A glycine, flanked on its strand by an isoleucine and a valine, leaves a gap among the side chains at this binding site. The target is a carboxypeptidase regulatory-like domain-containing protein from Planctomycetia, possibly just one domain of it, and the binder is a nanobody of 116 residues.

Target sequence: MLRVPLVLCLLAAGCSGGPKLAEVEGVVKLNGKPLSGIQVEFWPEGSGPRSIGVTDEQGRFTLSSDDGKKKGAVVGKHKVVLKDVGVMGDKFLGRAGENVDMTKGQKPRIGGQYADPTKTPLTRDVTTGKCNIELDLKDP

Starting nanobody: QVQLVESGGGLVQPRGSLRLSCAASGFTDHVILSSWYRQAPGKEREMVSTIRYFDSKTNYSDSVKGRFTISRDNAKNTVYLHMNSLKPEDTAVYYCNARFPYGSPWGQGTQVTVSS

Predicted starting complex, target first:
Amino acid sequence: MLRVPLVLCLLAAGCSGGPKLAEVEGVVKLNGKPLSGIQVEFWPEGSGPRSIGVTDEQGRFTLSSDDGKKKGAVVGKHKVVLKDVGVMGDKFLGRAGENVDMTKGQKPRIGGQYADPTKTPLTRDVTTGKCNIELDLKDP
Amino acid sequence: QVQLVESGGGLVQPRGSLRLSCAASGFTDHVILSSWYRQAPGKEREMVSTIRYFDSKTNYSDSVKGRFTISRDNAKNTVYLHMNSLKPEDTAVYYCNARFPYGSPWGQGTQVTVSS
């Protein structure tokens, strides 16, 4: 006589089409200073696609699904992966016979643990409505 | 998926000018870097110019500095290469490339021929 039926409210939504997405905007900082040229990846802990964005000159980003079809990120918890694309080297542009060394004289600006979804210390929740997310990295 | 289409190539006399366009279509969000490359017959493809999206920093090969200018029009999803003071050595197929988090497509190329 137990479990009868609290599944009903979810059916009222009626729309098909996979997980709900919410718009996400945010900023990446290092020790309080905005970082440009950071690729931001939201890896859902539940089901659904990753979402990706790149920070602008003010360190701000928005997210889109990584299949390029939808803006935002799935609602729920995410691991956050960060990749420093602002210091890309000749390997970035030198494959297939082209060489532009955009990183000559530069060091990576953030620690390598952020680039690995199994090691990143960053998690964030995406909620319904518009999310504004701050990622303030500390000196490693 | 993103597709890039170059246009604006053609035959031009020395010291002439051309403007190449690279129009992007599809999901063009989050471009990281746009680039022009060229390949002359019998030579390897070489970088001509790049523009970094997030701060608009430009780069040019030494062979084109002061003569070529790369620019973007975000409303049209188009990158331009303004080529001035053209020389026979600039004769090549010009390709655009764009780097996205989800891929780095190339255009099919546009021929530029500078008569001697």
């Amino acid at each position: 006589m137990l479990r009868v039926p609290l599944v009903l409210c979810l059916l009222a939504a009626g729309c098909s089409g996979g997980p709900k997405l919410a718009e996400v905007e945010g900023v990446v900082k290092l020790n309080g200073k905005p970082l440009s040229g950071i690729q931001v990846e939201f890896w859902p802990e539940g089901s659904g696609p990753r979402s990706i964005g790149v920070t602008d000159e003010q360190g701000r980003f928005t997210l889109s699904s990584d299949d390029g079809k939808k803006k935002g990120a799935v609602v729920g918890k995410h691991k956050v992966v960060l990749k420093d694309v602002g210091v890309m080297g000749d390997k970035f542009l030198g494959r297939a016979g082209e060489n532009v060394d955009m990183t000559k004289g530069q060091k990576p600006r953030i620690g390598g643990q952020y680039a690995d979804p199994t090691k990143t210390p960053l998690t964030r929740d995406v909620t319904t409505g518009k999310c504004n997310i701050e990622l303030d990295l500390k000196d490693p | 998926q993103v597709q890039l289409v170059e246009s604006g190539g053609g035959l031009v006399q020395p010291r002439g000018s051309l403007r190449l366009s690279c129009a992007a279509s599809g999901f063009t969000d989050h471009v990281i870097l746009s680039s022009w490359y060229r390949q002359a017959p019998g030579k390897e493809r070489e970088m001509v110019s790049t523009i970094r999206y997030f701060d608009s920093k430009t780069n040019y090969s030494d062979s084109v500095k002061g003569r070529f200018t790369i620019s973007r029009d975000n409303a049209k999803n188009t990158v331009y290469l303004h080529m001035n003071s053209l020389k026979p050595e600039d004769t090549a197929v010009y390709y655009c490339n764009a780097r996205f988090p989800y891929g780095s497509p190339w255009g099919q190329g546009t021929q530029v021929t500078v008569s001697s």

Nothing here has been tested at the bench: all structures and all changes in binding are computed. Residues are numbered sequentially along each chain, without an antibody numbering scheme. Every edit is made in the nanobody, and each variant is compared with the working design, the best one up to that point.

## Variant 1: Three loops

The edits are I to L at position 32 in CDR1, F to V at position 54 in CDR2, and Y to R at position 102 in CDR3. I32 rests against target V54 and V85, F54 covers target S36, G37, D56 and G86, and Y102 grazes target D66. Predicted affinity decreases sharply. No reliable pose emerges, so there are no new contacts to inspect, and the loss cannot be assigned to one edit.

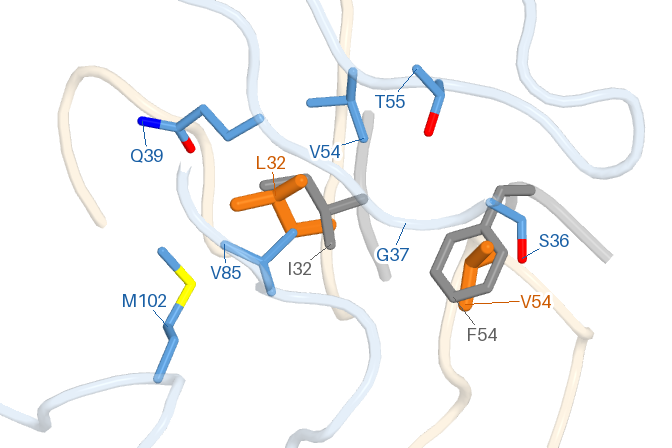
F to V at position 54 and I to L at position 32, with old side chains gray, new ones orange, and target residues including G37, V54 and V85 blue. Only one of the repeated predictions is pictured each time, with dashes for its possible hydrogen bonds; some don't hold up in repeat predictions, and the text doesn't count them.

## Variant 2: Position 30

The edit is H to Y at position 30 in CDR1. The histidine lies on target G53 and hydrogen bonds to target S64 and the I52 backbone. This variant underperforms badly in silico. Tyrosine contacts target G53 and V54 and bonds to T62 and S64, but the I52 bond disappears, as does the contact of binder D55 with target E57. The larger ring may fit poorly over the glycine, despite its added contacts.

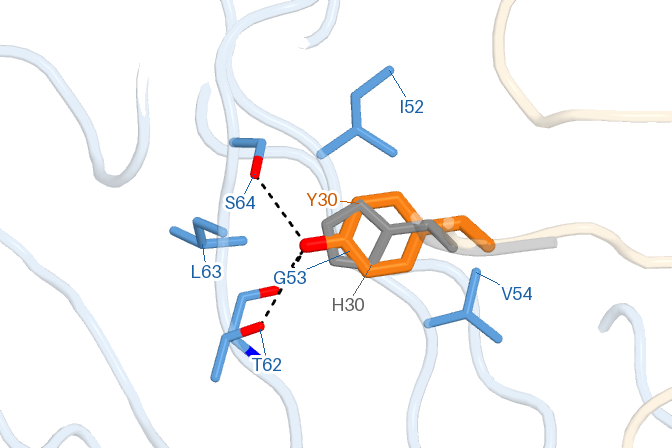
H to Y at position 30, beside target I52, G53, T62 and S64.

## Variant 3: CDR2 and CDR3

This variant combines F to M at position 54, D to N at position 55, and R to G at position 99. F54 covers the target patch around G37, D55 touches target E57, and R99 leans on target M88. The combination is predicted to be very harmful, and the nanobody cannot be placed with confidence. An aromatic ring and two charges vanish together, so their effects cannot be separated.

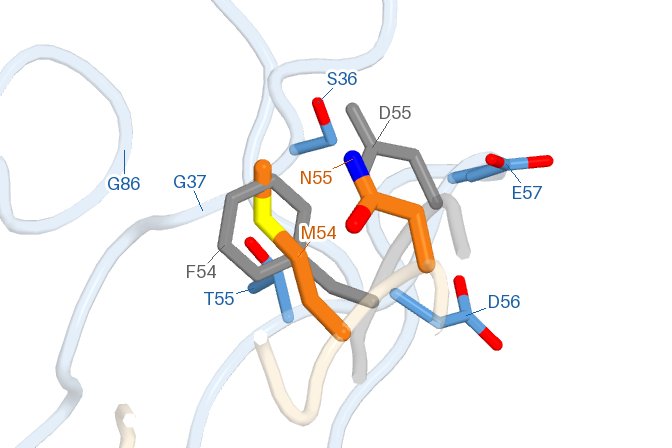
F to M at position 54 and D to N at position 55, near target S36, G37, E57 and G86.

## Variant 4: Position 27

The edit is F to W at position 27 in CDR1, where phenylalanine packs against target S64 and G68. The result is inferior by the score. Tryptophan keeps both contacts and reaches target K71, while binder R99 loses target M88. Extra bulk may be awkward beside this target loop, although the contacts give no clear explanation.

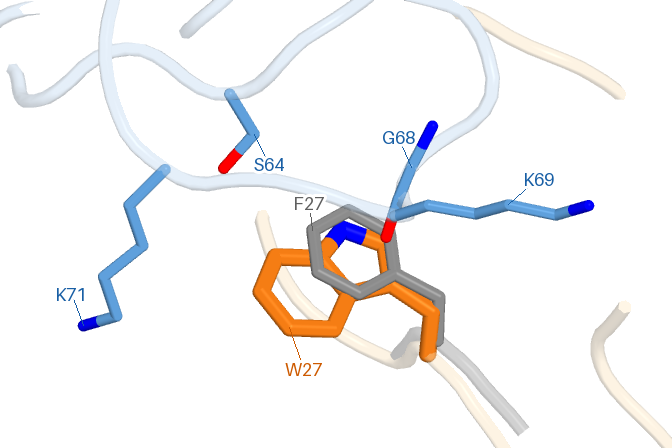
F to W at position 27, with target S64, G68, K69 and K71.

## Variant 5: Position 33

The edit is L to A at position 33, a CDR1 residue with no consistent target contact. It is predicted to be harmless, but brings no gain and is not kept. The pose shifts, and alanine meets target F92. Binder H30 gains target T62 and loses its bond to target I52, one of several exchanges that may roughly cancel.

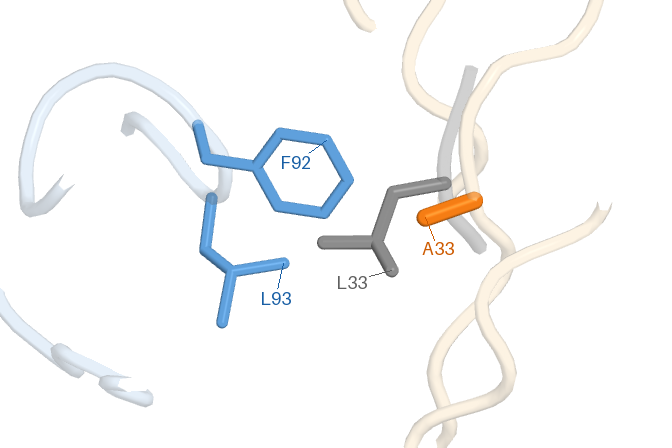
L to A at position 33, near target F92 and L93.

## Variant 6: Position 54

The edit is F to L at position 54, replacing the ring that lies across target S36, G37, D56 and G86. Predicted affinity decreases steeply, and no dependable pose is found. Because leucine is also hydrophobic, this single edit suggests that shape matters. Glycines leave their backbone exposed, and a flat ring can probably cover them better than a branched chain.

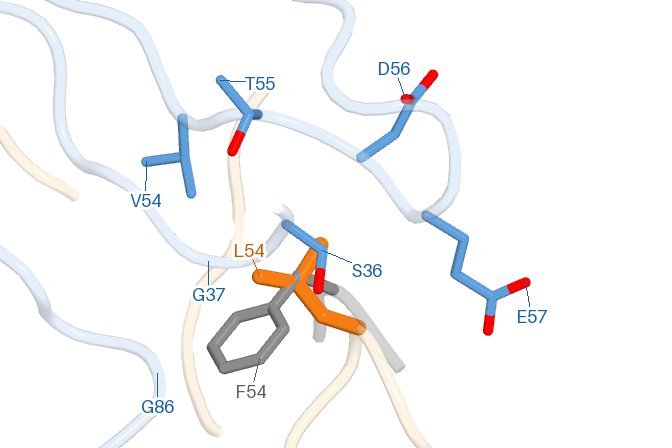
F to L at position 54, facing target S36, G37, D56 and G86.

## Variant 7: Position 54 again

Here the edit is F to N at position 54, so an amide replaces the ring over the two target glycines. The variant is far inferior by the score. In a shifted pose, asparagine hydrogen bonds to target S36 and still touches G37, but no longer reaches D56 or G86. One polar bond apparently cannot replace the broad coverage of phenylalanine.

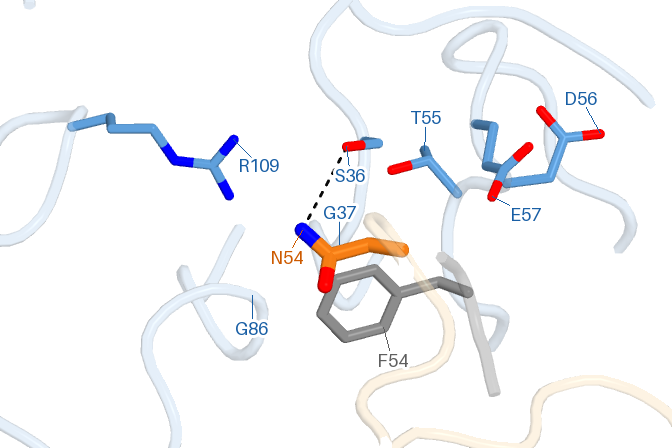
F to N at position 54, with target S36, G37, D56 and G86.

## Variant 8: Position 55

The edit is D to H at position 55 in CDR2, where aspartate touches target E57. Predicted affinity decreases. Histidine bonds to target S36, and its backbone bonds to target E57, but the pose moves: binder F54 loses S36, and binder H30 trades its bonds to target I52 and S64 for one to T62. Removing an acid from beside another acid looks attractive, yet disturbing the neighboring contacts may cost more.

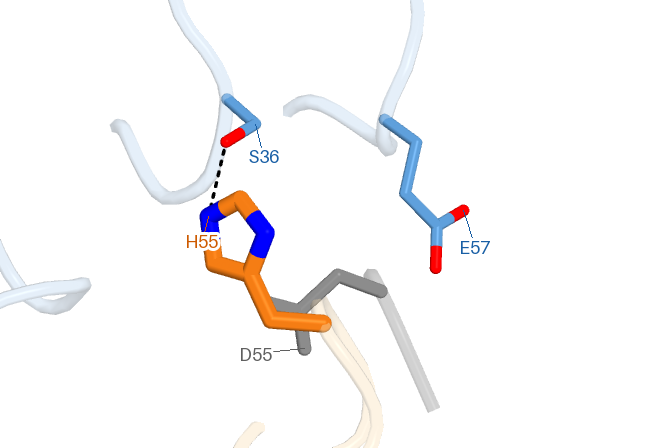
D to H at position 55, beside target S36 and E57.

## Variant 9: Positions 30, 50 and 101

The edits are H to N at position 30, T to D at position 50, and P to T at position 101. H30 sits over target G53 and bonds to I52 and S64, T50 only brushes target M102, and P101 packs against target Q39 and I52. This variant underperforms severely in silico and yields no trustworthy pose. A new charge near methionine or a looser CDR3 could be responsible, but no edit is isolated.

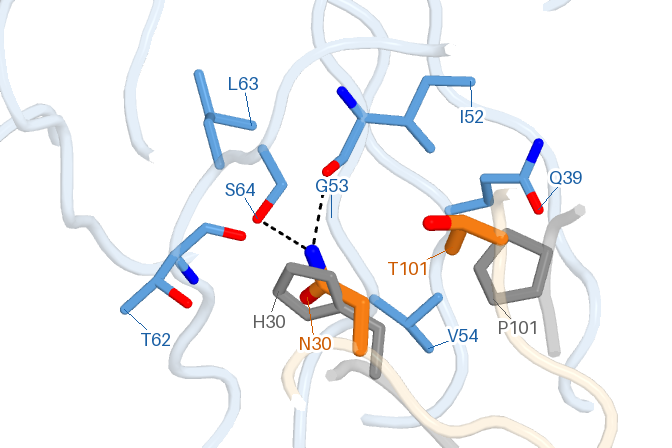
H to N at position 30 and P to T at position 101, near target Q39, I52, G53 and S64.

## Variant 10: Position 101

The edit is P to L at position 101 in CDR3, where proline rests on target Q39 and I52. It is predicted to be highly harmful. Leucine retains both contacts and adds target G53 and V54, but the pose shifts, and binder D55 and R99 lose their partners. Proline's compact ring and constrained backbone probably suit this spot better than a longer, freer side chain.

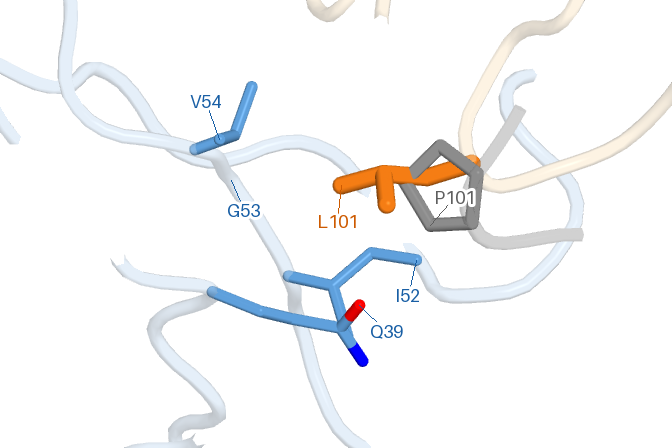
P to L at position 101, against target Q39, I52, G53 and V54.

## Variant 11: CDR1 and CDR2

The edits are F to L at position 27, H to N at position 30, and S to R at position 56. F27 touches target S64 and G68, H30 engages target I52, G53 and S64, and S56 has no stable partner. Predicted affinity increases, and this variant becomes the working design.

The pose shifts, bringing L27 against target K69, K70 and K71. N30 stays on target G53 and bonds to the backbone of V54 and T62, a role that suits a small amide. R56 forms a salt bridge with target E57, and binder D29 gains a bond to target T62. Any of the edits could drive the gain. The same asparagine appears in variant 9, which shows how little a combination reveals about one member.

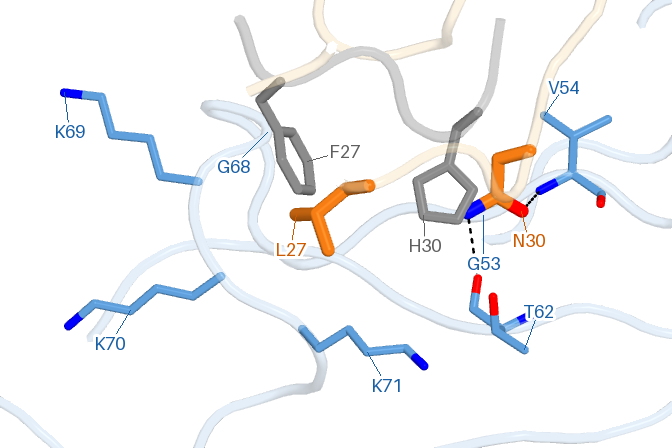
H to N at position 30 and F to L at position 27, with target G53, V54, T62 and K69 to K71.

## Variant 12: Position 31

The edit is V to I at position 31 in CDR1, where valine makes no lasting contact with the target. The variant outperforms the working design in silico, and I31 is carried forward. Isoleucine makes no lasting contact either, so the interface does not explain the gain. The extra carbon might help support the loop.

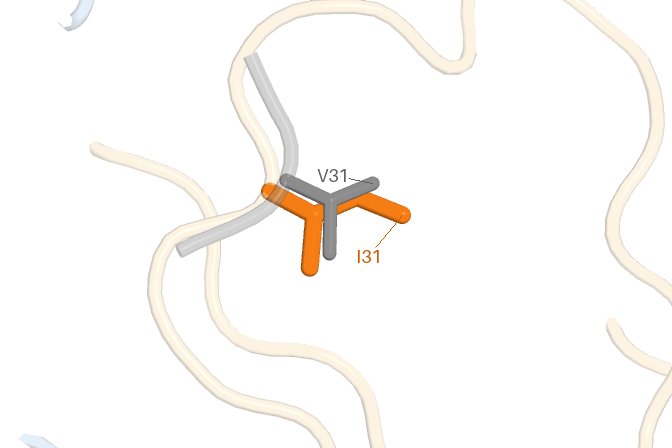
V to I at position 31, with no target residue close enough to draw.

## Variant 13: Position 57

The edit is K to T at position 57 in CDR2. In the working design, lysine lies along target M102 and hydrogen bonds to its backbone. The change is predicted to be harmful. Threonine scarcely reaches M102, and new contacts from binder R52 and F54 to target G86 do not compensate. Lysine's length probably lets it supply both packing and a hydrogen bond.

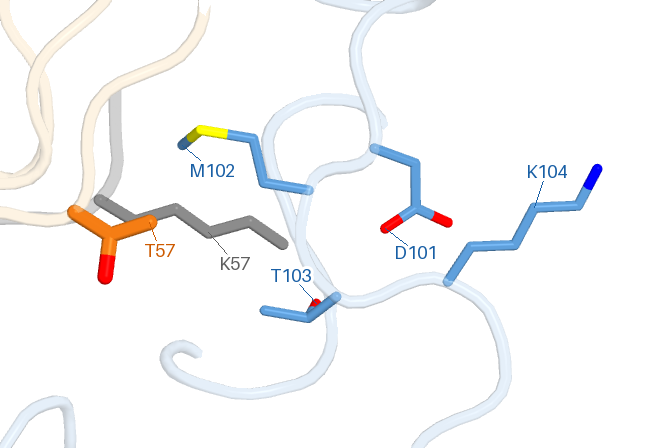
K to T at position 57, near target D101, M102 and T103.

## Variant 14: Position 58

The edit is T to I at position 58, a CDR2 residue without a regular target partner. Predicted affinity is essentially unchanged, and threonine stays. Isoleucine also finds no partner, so its added hydrophobic surface presumably goes unused.

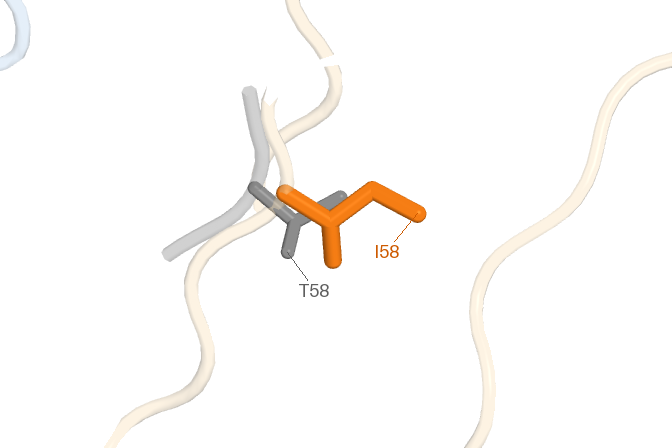
T to I at position 58, with no target residue near enough to show.

## Variant 15: Positions 33, 52 and 55

The edits are L to I at position 33, R to K at position 52, and D to S at position 55. L33 now touches target L93 and M102, R52 packs against target M102 and bonds to its backbone, and D55 grazes target E57. The variant is markedly inferior by the score. I33 and K52 both move to target M88, S55 has no steady partner, and binder F54 trades target S36 for G86. Losing two contacts with M102 is a plausible cause, though no single edit can be blamed.

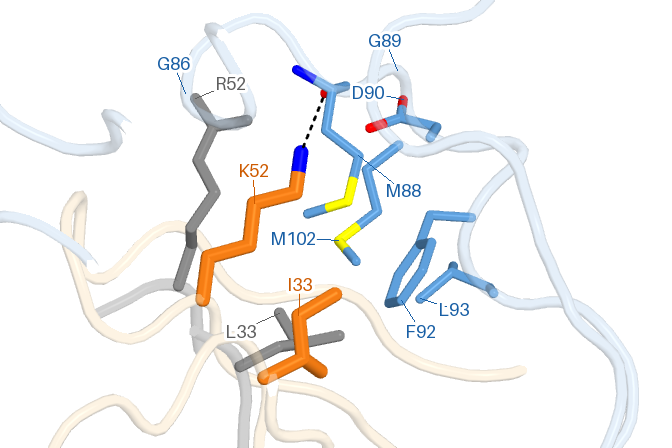
R to K at position 52 and L to I at position 33, among target M88, L93 and M102.

## Variant 16: Position 59

The edit is N to A at position 59 in CDR2, where asparagine presses against target V100. It is predicted to be helpful, and A59 joins the working design. Alanine keeps the same contact. A methyl group likely suits valine better than an amide, which must shed water without gaining a hydrogen bond there.

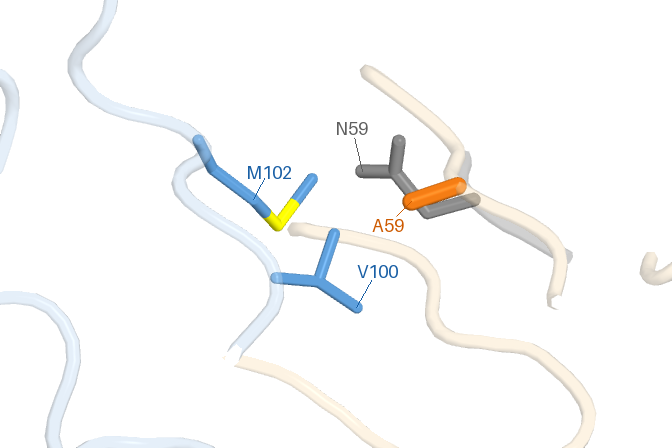
N to A at position 59, beside target V100 and M102.

## Variant 17: Position 56

The edit is R to K at position 56, where arginine forms a salt bridge with target E57. The two designs are about level by the score, and arginine is retained. Lysine preserves the bridge and also packs against E57, suggesting that either long, positive side chain will serve.

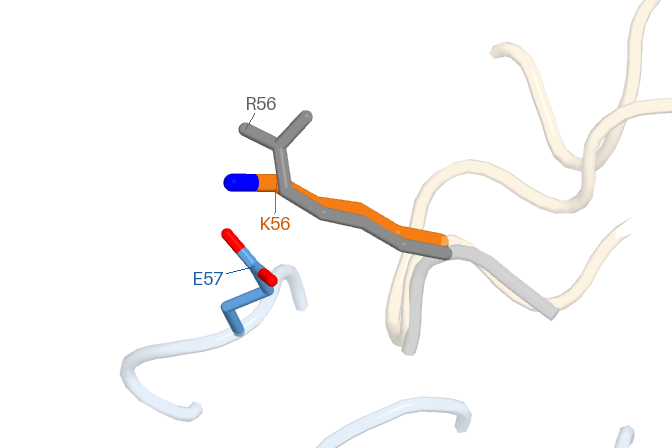
R to K at position 56, opposite target E57.

## Variant 18: Position 58 again

The edit is T to K at position 58, where threonine now just skims target M102. The change is predicted to be harmless, with no benefit, and is not adopted. Lysine makes the same marginal contact. Like isoleucine before it, it seems to lie too far from the target to matter.

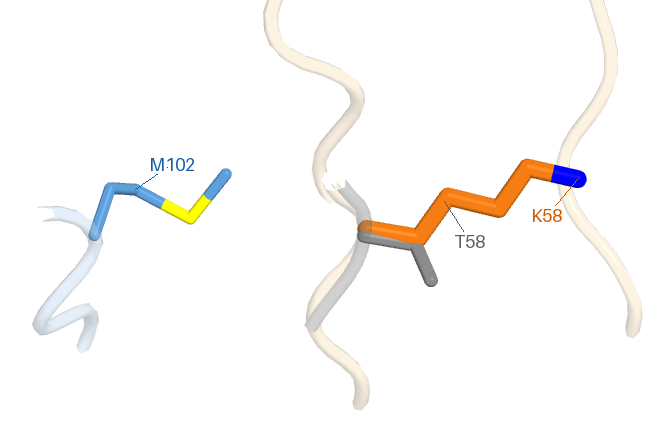
T to K at position 58, near target M102.

## What the target favors

The best design overall is variant 16, which carries L27, N30, I31, R56 and A59. It is far superior to the starting nanobody by the score, and its interface is modelled with confidence.

Final nanobody: QVQLVESGGGLVQPRGSLRLSCAASGLTDNIILSSWYRQAPGKEREMVSTIRYFDRKTAYSDSVKGRFTISRDNAKNTVYLHMNSLKPEDTAVYYCNARFPYGSPWGQGTQVTVSS

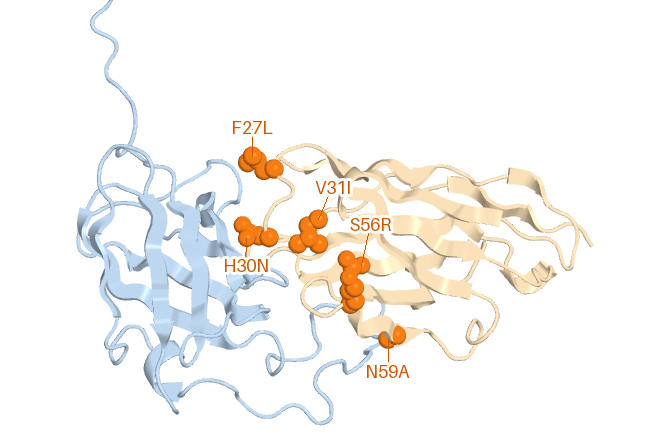
The final complex, with the target pale blue, the nanobody pale orange, and side chains that differ from the start as orange spheres.

The predictions favor a flat aromatic ring at binder position 54, over target S36 and G37, and a compact proline at position 101, against target Q39, I52 and V54. At position 30, they favor a modest polar side chain that lies on target G53 and bonds to nearby backbone. The asparagine there arrives together with leucine at position 27, against target K71, and a positive charge at position 56, opposite target E57, so these three are supported as a set.

Around target M102, the predictions favor long hydrogen bond donors: K57 and, less certainly, R52. A small nonpolar residue at binder position 59 suits target V100. Isoleucine is preferred at position 31 without touching the target, while position 58 tolerates both replacements tried.

The edits to avoid, by these predictions, are removing the ring at position 54, shortening K57, placing histidine at position 55, and adding bulk at positions 27, 30 or 101, where larger side chains touch more of the target yet lower predicted affinity.